Interviewer: The target is a DUF1772-domain-containing protein from Botryosphaeriales: MDKVLPVIHLVQAAGSAYTLYFCFVSIKGLKQYEKQSEKAAEYSATAAEQLHKTRMTQGNALVTALTSLLTSSFLLYTAVRPGESSHPSSSPWLSIGLNAGNIANTLLTRSHVAGFWGSKAKVPFVEGYNEAISSTAQIIKSLERLAVGWSFSAAVTVVGMLMGR

The starting antibody Fv, numbered sequentially along each chain, is: VH: EVQLVESGGGLVQPGGSLRLSCAASEFTFSDYPMSWVRQAPGKGLEWVSVINQSGKTYYADSVKGRFTISRDNSKNTLYLQMNSLRAEDTGVYYCARLDFRYLLYWGQGTLVTVSS VL: DIQMTQSPSSLSASVGDRVTITCQASQDIRKVLNWYQQKPGKAPKLLIFDATTLATGVPSRFSASGSGTDFTFTISSLQPEDIATYYCHQGFSDPWTFGQGTRLEIK

Predicted structure:
Amino acid sequence: MDKVLPVIHLVQAAGSAYTLYFCFVSIKGLKQYEKQSEKAAEYSATAAEQLHKTRMTQGNALVTALTSLLTSSFLLYTAVRPGESSHPSSSPWLSIGLNAGNIANTLLTRSHVAGFWGSKAKVPFVEGYNEAISSTAQIIKSLERLAVGWSFSAAVTVVGMLMGR
Amino acid sequence: EVQLVESGGGLVQPGGSLRLSCAASEFTFSDYPMSWVRQAPGKGLEWVSVINQSGKTYYADSVKGRFTISRDNSKNTLYLQMNSLRAEDTGVYYCARLDFRYLLYWGQGTLVTVSS
Amino acid sequence: DIQMTQSPSSLSASVGDRVTITCQASQDIRKVLNWYQQKPGKAPKLLIFDATTLATGVPSRFSASGSGTDFTFTISSLQPEDIATYYCHQGFSDPWTFGQGTRLEIK
């Protein structure tokens, strides 16, 4: 039990960093076309809506990945602190809250991103955009994996509480 | 207003070479992919080549290996080097700005005649 | 390569008529289809992009619809200045391909 949580949080931190990397790759690719998208938005309400949804999905994915990284790192730190060997502390409710929040956040963000990007197709000659589509597919898969990881972390945390009554 | 002005067209014999230029103004040239599209006399439009913002190039199969698209962002100029010209390359060559997946601004075209 | 087939190849109509041009793709291109107008001696002009969206400054008598493989371009009330050749264009796949064109004339 004591060794399981640090390993889980380390894996979650690594998975969060992996997701964050693809967030940066997708944003970098989309930046190549940002001025064209802004210009199109000036004369088309459809283009303006597409630009807005692009920014919202990638922004939400970035924030979610960063939040998952920071919270998994925090939970890892509290699990491996000097002088904190294996005793449950009065902060199990903080751990449960962070786990629950990350489950919800990763699932909602995954749904939001997949809903907009799932129908997007690569187009010729726009390699930055096509890389962003590929990177976003990886973001969606990674968010799903992080949600599973946070759910497993939550289950282990609850079992630890019940055993340490 | 965006302007694209082609030049360098003319009469050339089969097997000859020609270099087309397209001068761009009134927009940030380096932010956009650029394309060449041609039209044989009395015929439809045919896509020829694209060069993107990073300098990567794409060609129609009919011109691959013979034509080279390039750009000089410091001079706001697009180029098409045409080698080993054939009679079927005869037509009006348009420079166009690629706005994502369509061609929004076009030049007036320059005529290339390959006559044997 | 994606083949784009326009129908009809030429068309003659009176001022005020409703004109319809169709374009068929050899495979699914979703909505990545554009319509261009080319007046005699001029460069093409974008009218409609992404199957249905009018470009800036294009009169509302122009419209288009379709997705997948079958696309339709319509002029609701033909005007004398609409004499041109009309091209569909797929931006979905390399290489880009155009329809063969539809020449529109006034009776």

Designer: All structures and binding changes here are computed predictions, unconfirmed by measurement.

Interviewer: So if I introduce VL Arg30Ser, does predicted binding go down?

Designer: No, it holds steady. In CDR-L1, arginine hydrogen-bonds to the backbone of target Ser119 and rests against Ala121. Serine makes no lasting contact, which suggests both are dispensable. The starting design remains our reference.

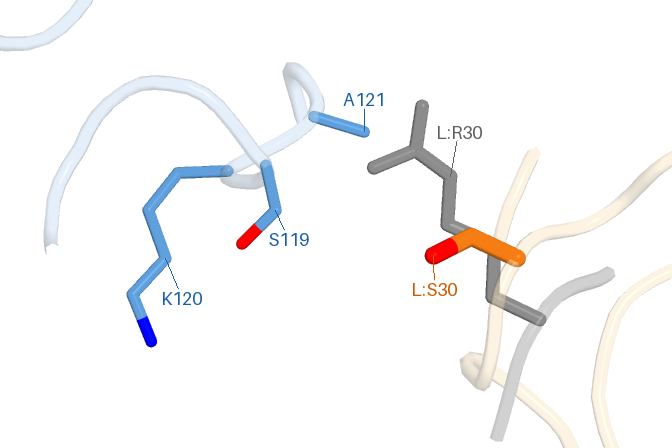
VL Arg30Ser near target Ser119, Lys120 and Ala121, with the old side chain gray, the new one orange and target residues blue. Dashes in these pictures mark polar contacts in a single prediction; the text goes by what most predictions agree on, which may be fewer bonds.

Interviewer: Does VH Tyr102Thr do anything to binding at all?

Designer: Yes, it is predicted to weaken it. This CDR-H3 tyrosine hydrogen-bonds to target Tyr43, which threonine is probably too short to reach. VH Phe100 also loses contact with target Val126.

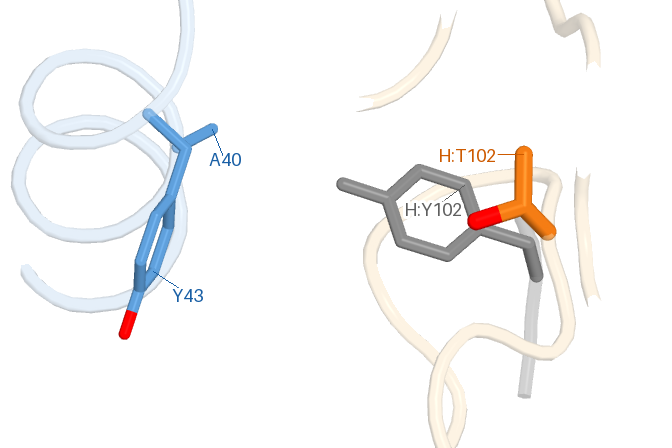
VH Tyr102Thr with target Ala40 and Tyr43.

Interviewer: Tell me if VH Phe100Thr compromises binding.

Designer: Yes, predicted binding is compromised. In CDR-H3, phenylalanine lies against target Val126 and Tyr129, and its backbone hydrogen-bonds to Gln36. A small polar side chain plausibly cannot replace the ring, though the variant has no reliable pose to confirm that.

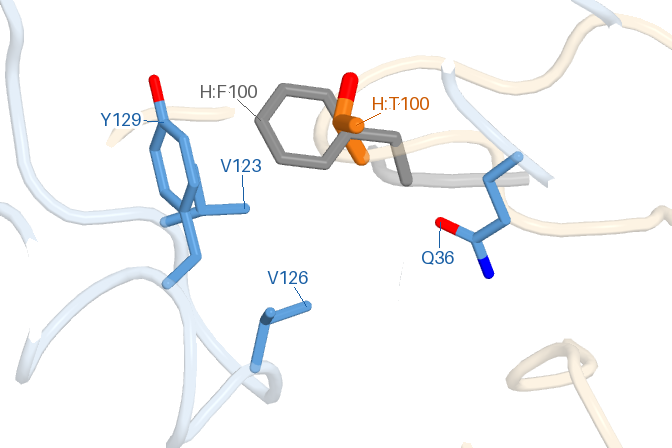
VH Phe100Thr with target Gln36, Val123, Val126 and Tyr129.

Interviewer: If I introduce VH Val50Trp, does binding go down?

Designer: Yes, it drops sharply in the prediction. This CDR-H2 valine sits against target Phe125, as do several other antibody side chains. Tryptophan may overcrowd that pocket, but its placement is uncertain.

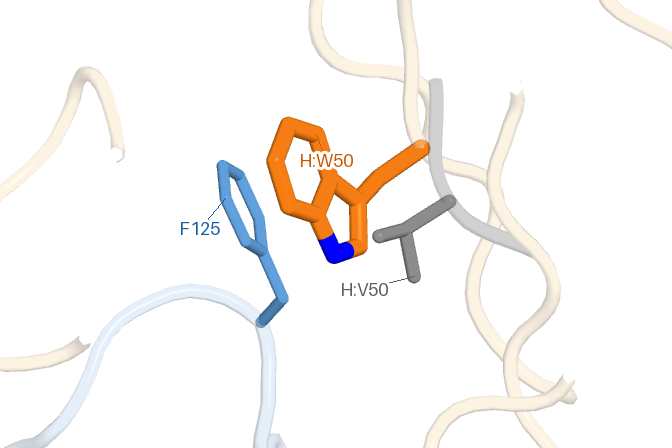
VH Val50Trp with target Phe125.

Interviewer: Do VH Lys56Tyr, VL Gly91Ile and VL Phe92Tyr together do anything to binding?

Designer: Yes, they greatly weaken predicted binding. In the reference, VH Lys56 in CDR-H2 forms a salt bridge with target Glu127. In CDR-L3, Gly91 grazes target Val123 and Pro124, and Phe92 meets target Ala121. Lost charge or added bulk could matter, but the new complex is too uncertain to say, and no substitution is isolated.

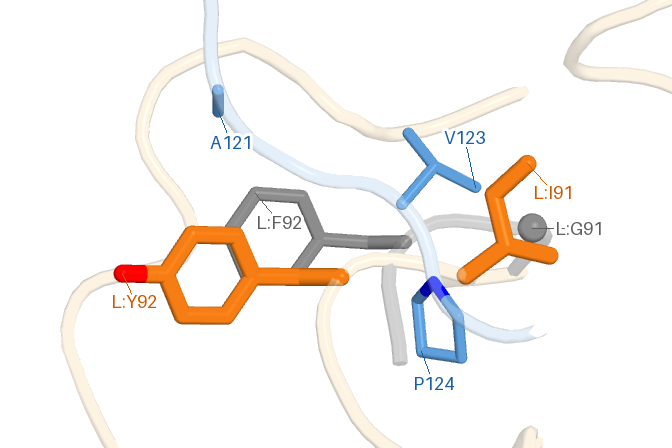
VL Phe92Tyr and Gly91Ile with target Ala121, Val123 and Pro124.

Interviewer: Tell me if combining VH Tyr58Leu, VL Phe92Leu and VL Ser93Asn compromises binding.

Designer: Yes, severely, by the prediction. VH Tyr58 lies against target Phe125 and hydrogen-bonds to Glu127, VL Phe92 contacts target Ala121, and VL Ser93 only brushes target Pro124. Removing two aromatic rings may be costly, but no dependable pose shows what replaces those contacts.

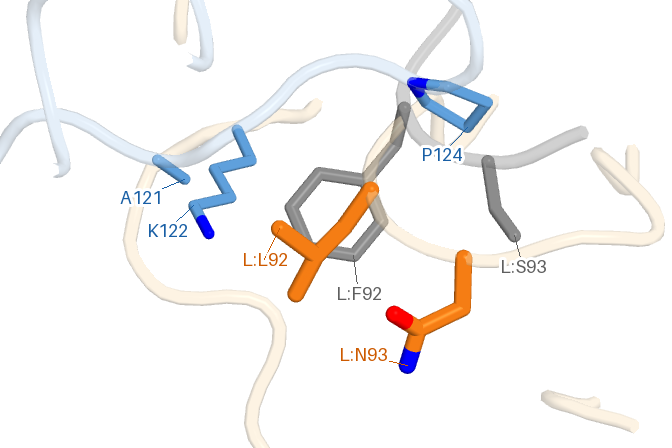
VL Phe92Leu and Ser93Asn with target Ala121, Lys122 and Pro124.

Interviewer: If I introduce VH Leu98Gln, VL Arg30Tyr and VL Trp96Tyr, does binding go down?

Designer: Yes, predicted binding drops. VH position 98, in CDR-H3, trades packing against target Phe125 for a hydrogen bond to the backbone of target Pro124. VL Tyr30 only skims target Ser119, while VL Tyr96 keeps tryptophan's contacts with target Pro124 and Phe125. VH Asn52 gains contacts with target Phe125, but VH Lys56 and Phe100 lose packing against target Glu127 and Val126, respectively. Polar glutamine may suit the pocket poorly, though this round cannot single it out.

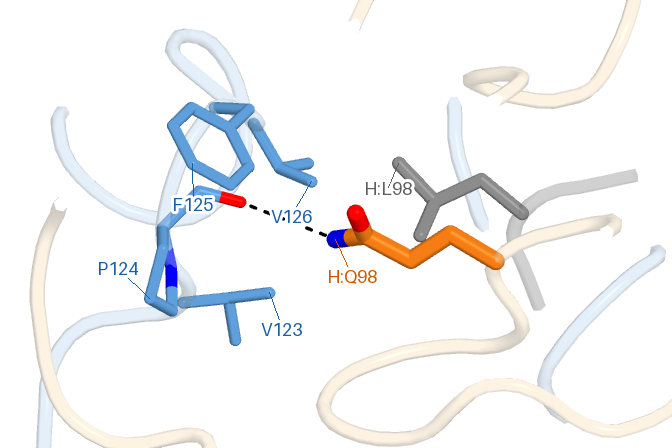
VH Leu98Gln with target Val123, Pro124, Phe125 and Val126.

Interviewer: Do VH Tyr32Asn, VL Lys31Arg and VL Val32Tyr together change binding at all?

Designer: Yes, they strengthen predicted binding, and all three enter the reference. In CDR-H1, position 32 exchanges packing against target Gln36 for a hydrogen bond to Lys39. VH Thr28 bonds to that lysine through its backbone, and VH Asp31 settles against target Lys35 and Lys39, giving up its bond to Gln36. VH Phe100 leaves target Val126 and Tyr129. In CDR-L1, Tyr32 lightly touches target Ala121, whereas valine had no steady contact, and position 31 has none either way. Engaging target Lys39 may explain the gain, but credit belongs to the set.

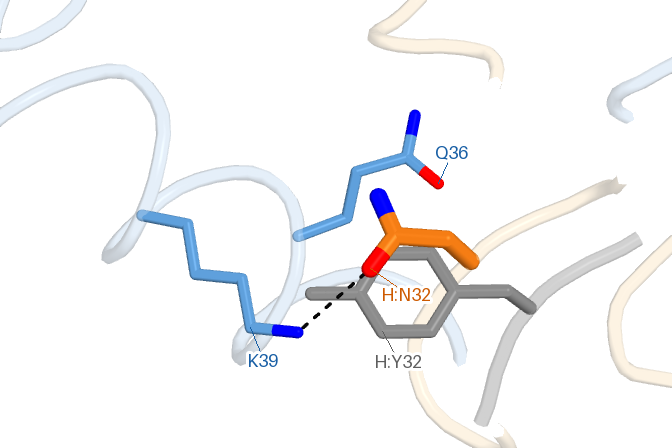
VH Tyr32Asn with target Gln36 and Lys39.

Interviewer: Tell me if VH Lys56Asn compromises binding.

Designer: No, predicted binding is intact. Asparagine still lies against target Glu127 and replaces the salt bridge with a hydrogen bond, so a positive charge seems unnecessary here. The reference keeps lysine.

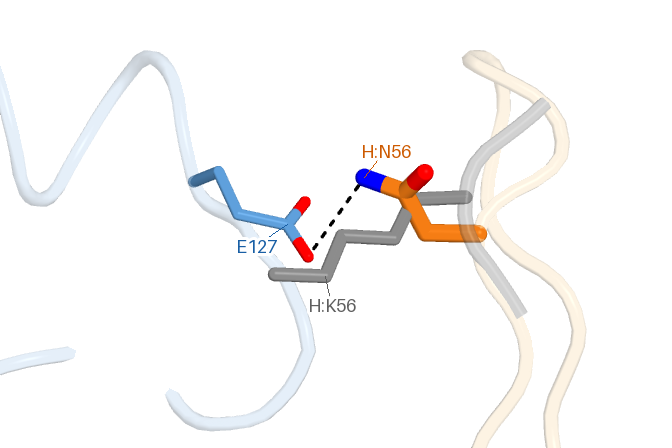
VH Lys56Asn with target Glu127.

Interviewer: So if I introduce VH Phe100Val, does binding go down?

Designer: Yes, the computed drop is large. In the current reference, the ring lies along a target helix at Gln36, Ser37 and Ala40. Valine instead contacts target Tyr33 and Val123, while VH Thr28 and Asp31 lose their hold on target Lys39. Together with threonine, this suggests that small branched side chains cannot fill the site, whether polar or hydrophobic.

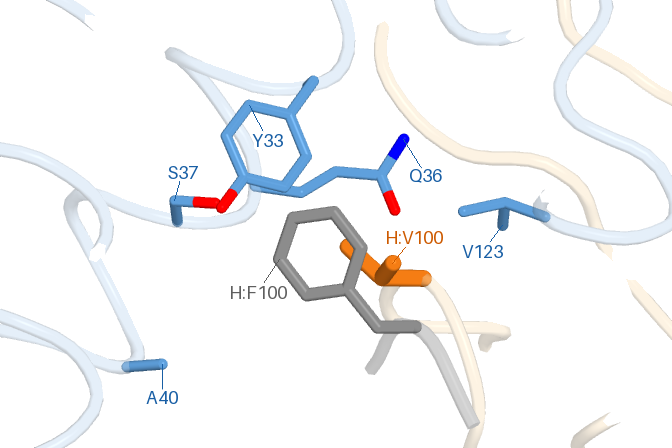
VH Phe100Val with target Tyr33, Gln36, Ser37, Ala40 and Val123.

Interviewer: Does VL Phe49Arg do anything to binding?

Designer: Yes, it is expected to weaken it. This framework phenylalanine rests against target Tyr43 and Ser44, whereas arginine finds no stable partner. VH Thr28 and Asp31 again lose target Lys39. A flexible, charged side chain seems a poor replacement for the flat ring.

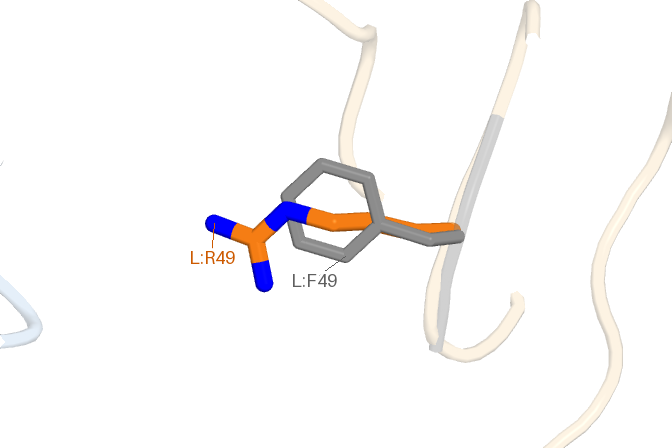
VL Phe49Arg, with the old binder laid onto the new pose and no target residue close enough to draw.

Interviewer: Tell me if VL Phe49Tyr compromises binding.

Designer: No, modelled binding is about the same. Tyrosine trades the packing for a hydrogen bond to target Ser44. Either aromatic ring apparently keeps this position in touch with the target, and the reference retains phenylalanine.

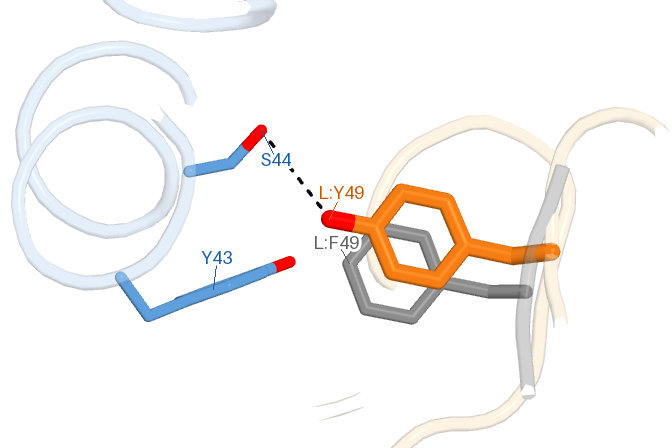
VL Phe49Tyr with target Tyr43 and Ser44.

Interviewer: If I introduce VH Asn52Leu, does binding go down?

Designer: No, predicted binding goes up, and leucine joins the reference. In CDR-H2, asparagine hydrogen-bonds to the backbone of target Phe125, whereas leucine nestles against Phe125 and Glu127. The backbones of VH Gln53 and Ser54 gain hydrogen bonds to target Glu127, and VH Asp31 gains a salt bridge to target Lys35. Better packing and these bonds presumably outweigh some lost contacts with target Lys39 and Tyr33.

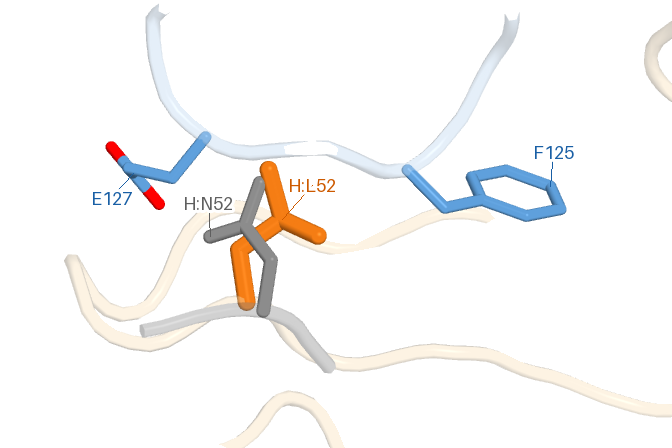
VH Asn52Leu with target Phe125 and Glu127.

Interviewer: Does VL Trp96Tyr alone do anything to binding?

Designer: Yes, it strengthens it in the prediction and is carried forward. Either ring at this CDR-L3 position contacts target Phe125, so local contacts do not explain the gain. Elsewhere, VH Thr28 regains its bond to target Lys39 and VH Tyr102 settles against target Tyr43, while VL Asp94 leaves target Pro124. The smaller ring may let the antibody seat differently. This substitution also belongs to an earlier losing trio, so a combination's result need not hold for each member in another background.

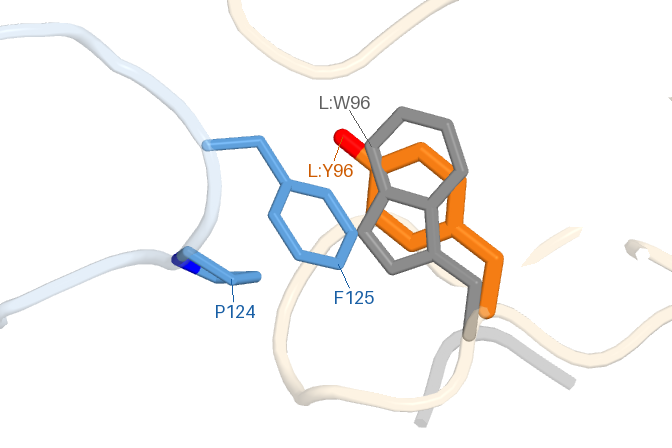
VL Trp96Tyr with target Pro124 and Phe125.

Interviewer: Tell me if VH Leu52Arg compromises binding.

Designer: Yes, predicted binding suffers badly. Leucine fits against target Phe125 and Glu127, while the arginine variant cannot be placed with confidence. Despite the nearby glutamate, a long, charged side chain probably fits poorly beside that ring.

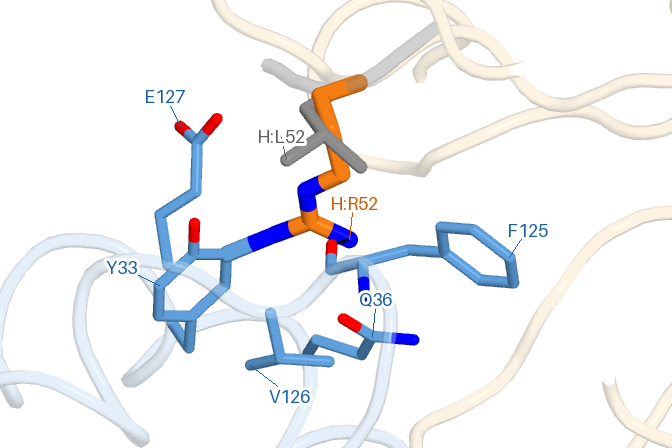
VH Leu52Arg with target Tyr33, Gln36, Phe125, Val126 and Glu127.

Interviewer: Which design comes out best overall?

Designer: The one carrying VH Tyr32Asn and Asn52Leu with VL Lys31Arg, Val32Tyr and Trp96Tyr. Its interface is confidently modelled, and it is predicted to bind far better than the start: VH: EVQLVESGGGLVQPGGSLRLSCAASEFTFSDNPMSWVRQAPGKGLEWVSVILQSGKTYYADSVKGRFTISRDNSKNTLYLQMNSLRAEDTGVYYCARLDFRYLLYWGQGTLVTVSS VL: DIQMTQSPSSLSASVGDRVTITCQASQDIRRYLNWYQQKPGKAPKLLIFDATTLATGVPSRFSASGSGTDFTFTISSLQPEDIATYYCHQGFSDPYTFGQGTRLEIK

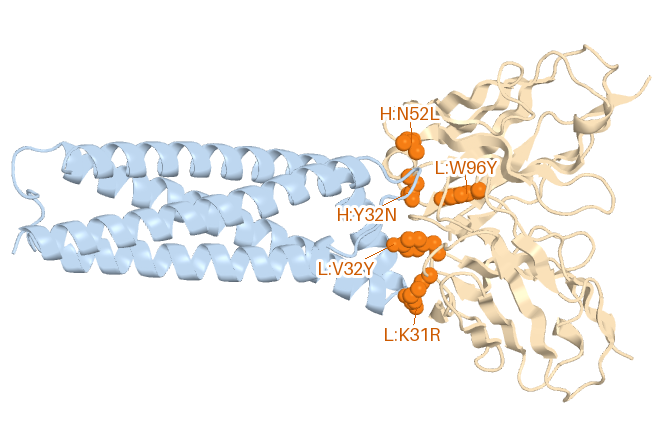
The final complex, with the target pale blue, the binder pale orange and side chains that differ from the start as orange spheres.

Interviewer: What does this target want from a binder?

Designer: The predictions favor a snug, largely hydrophobic pocket around target Phe125, lined by VH Trp47, Val50, Leu52, Tyr58 and Leu98 and VL Tyr96. They favor aromatic rings against the target's helical surface: VH Phe100 by target Gln36 and Ala40, and VH Tyr102 and VL Phe49 by target Tyr43, with tyrosine also tolerated at VL 49. Polar partners complete the interface, with VH Asp31 meeting target Lys35, VH Thr28 and Asn32 meeting target Lys39, and the CDR-H2 backbone meeting target Glu127.

Positive charge appears optional at VL 30 and VH 56. The predictions argue against tryptophan at VH 50, arginine at VH 52 or VL 49, and small branched side chains in place of the rings at VH 100 and 102.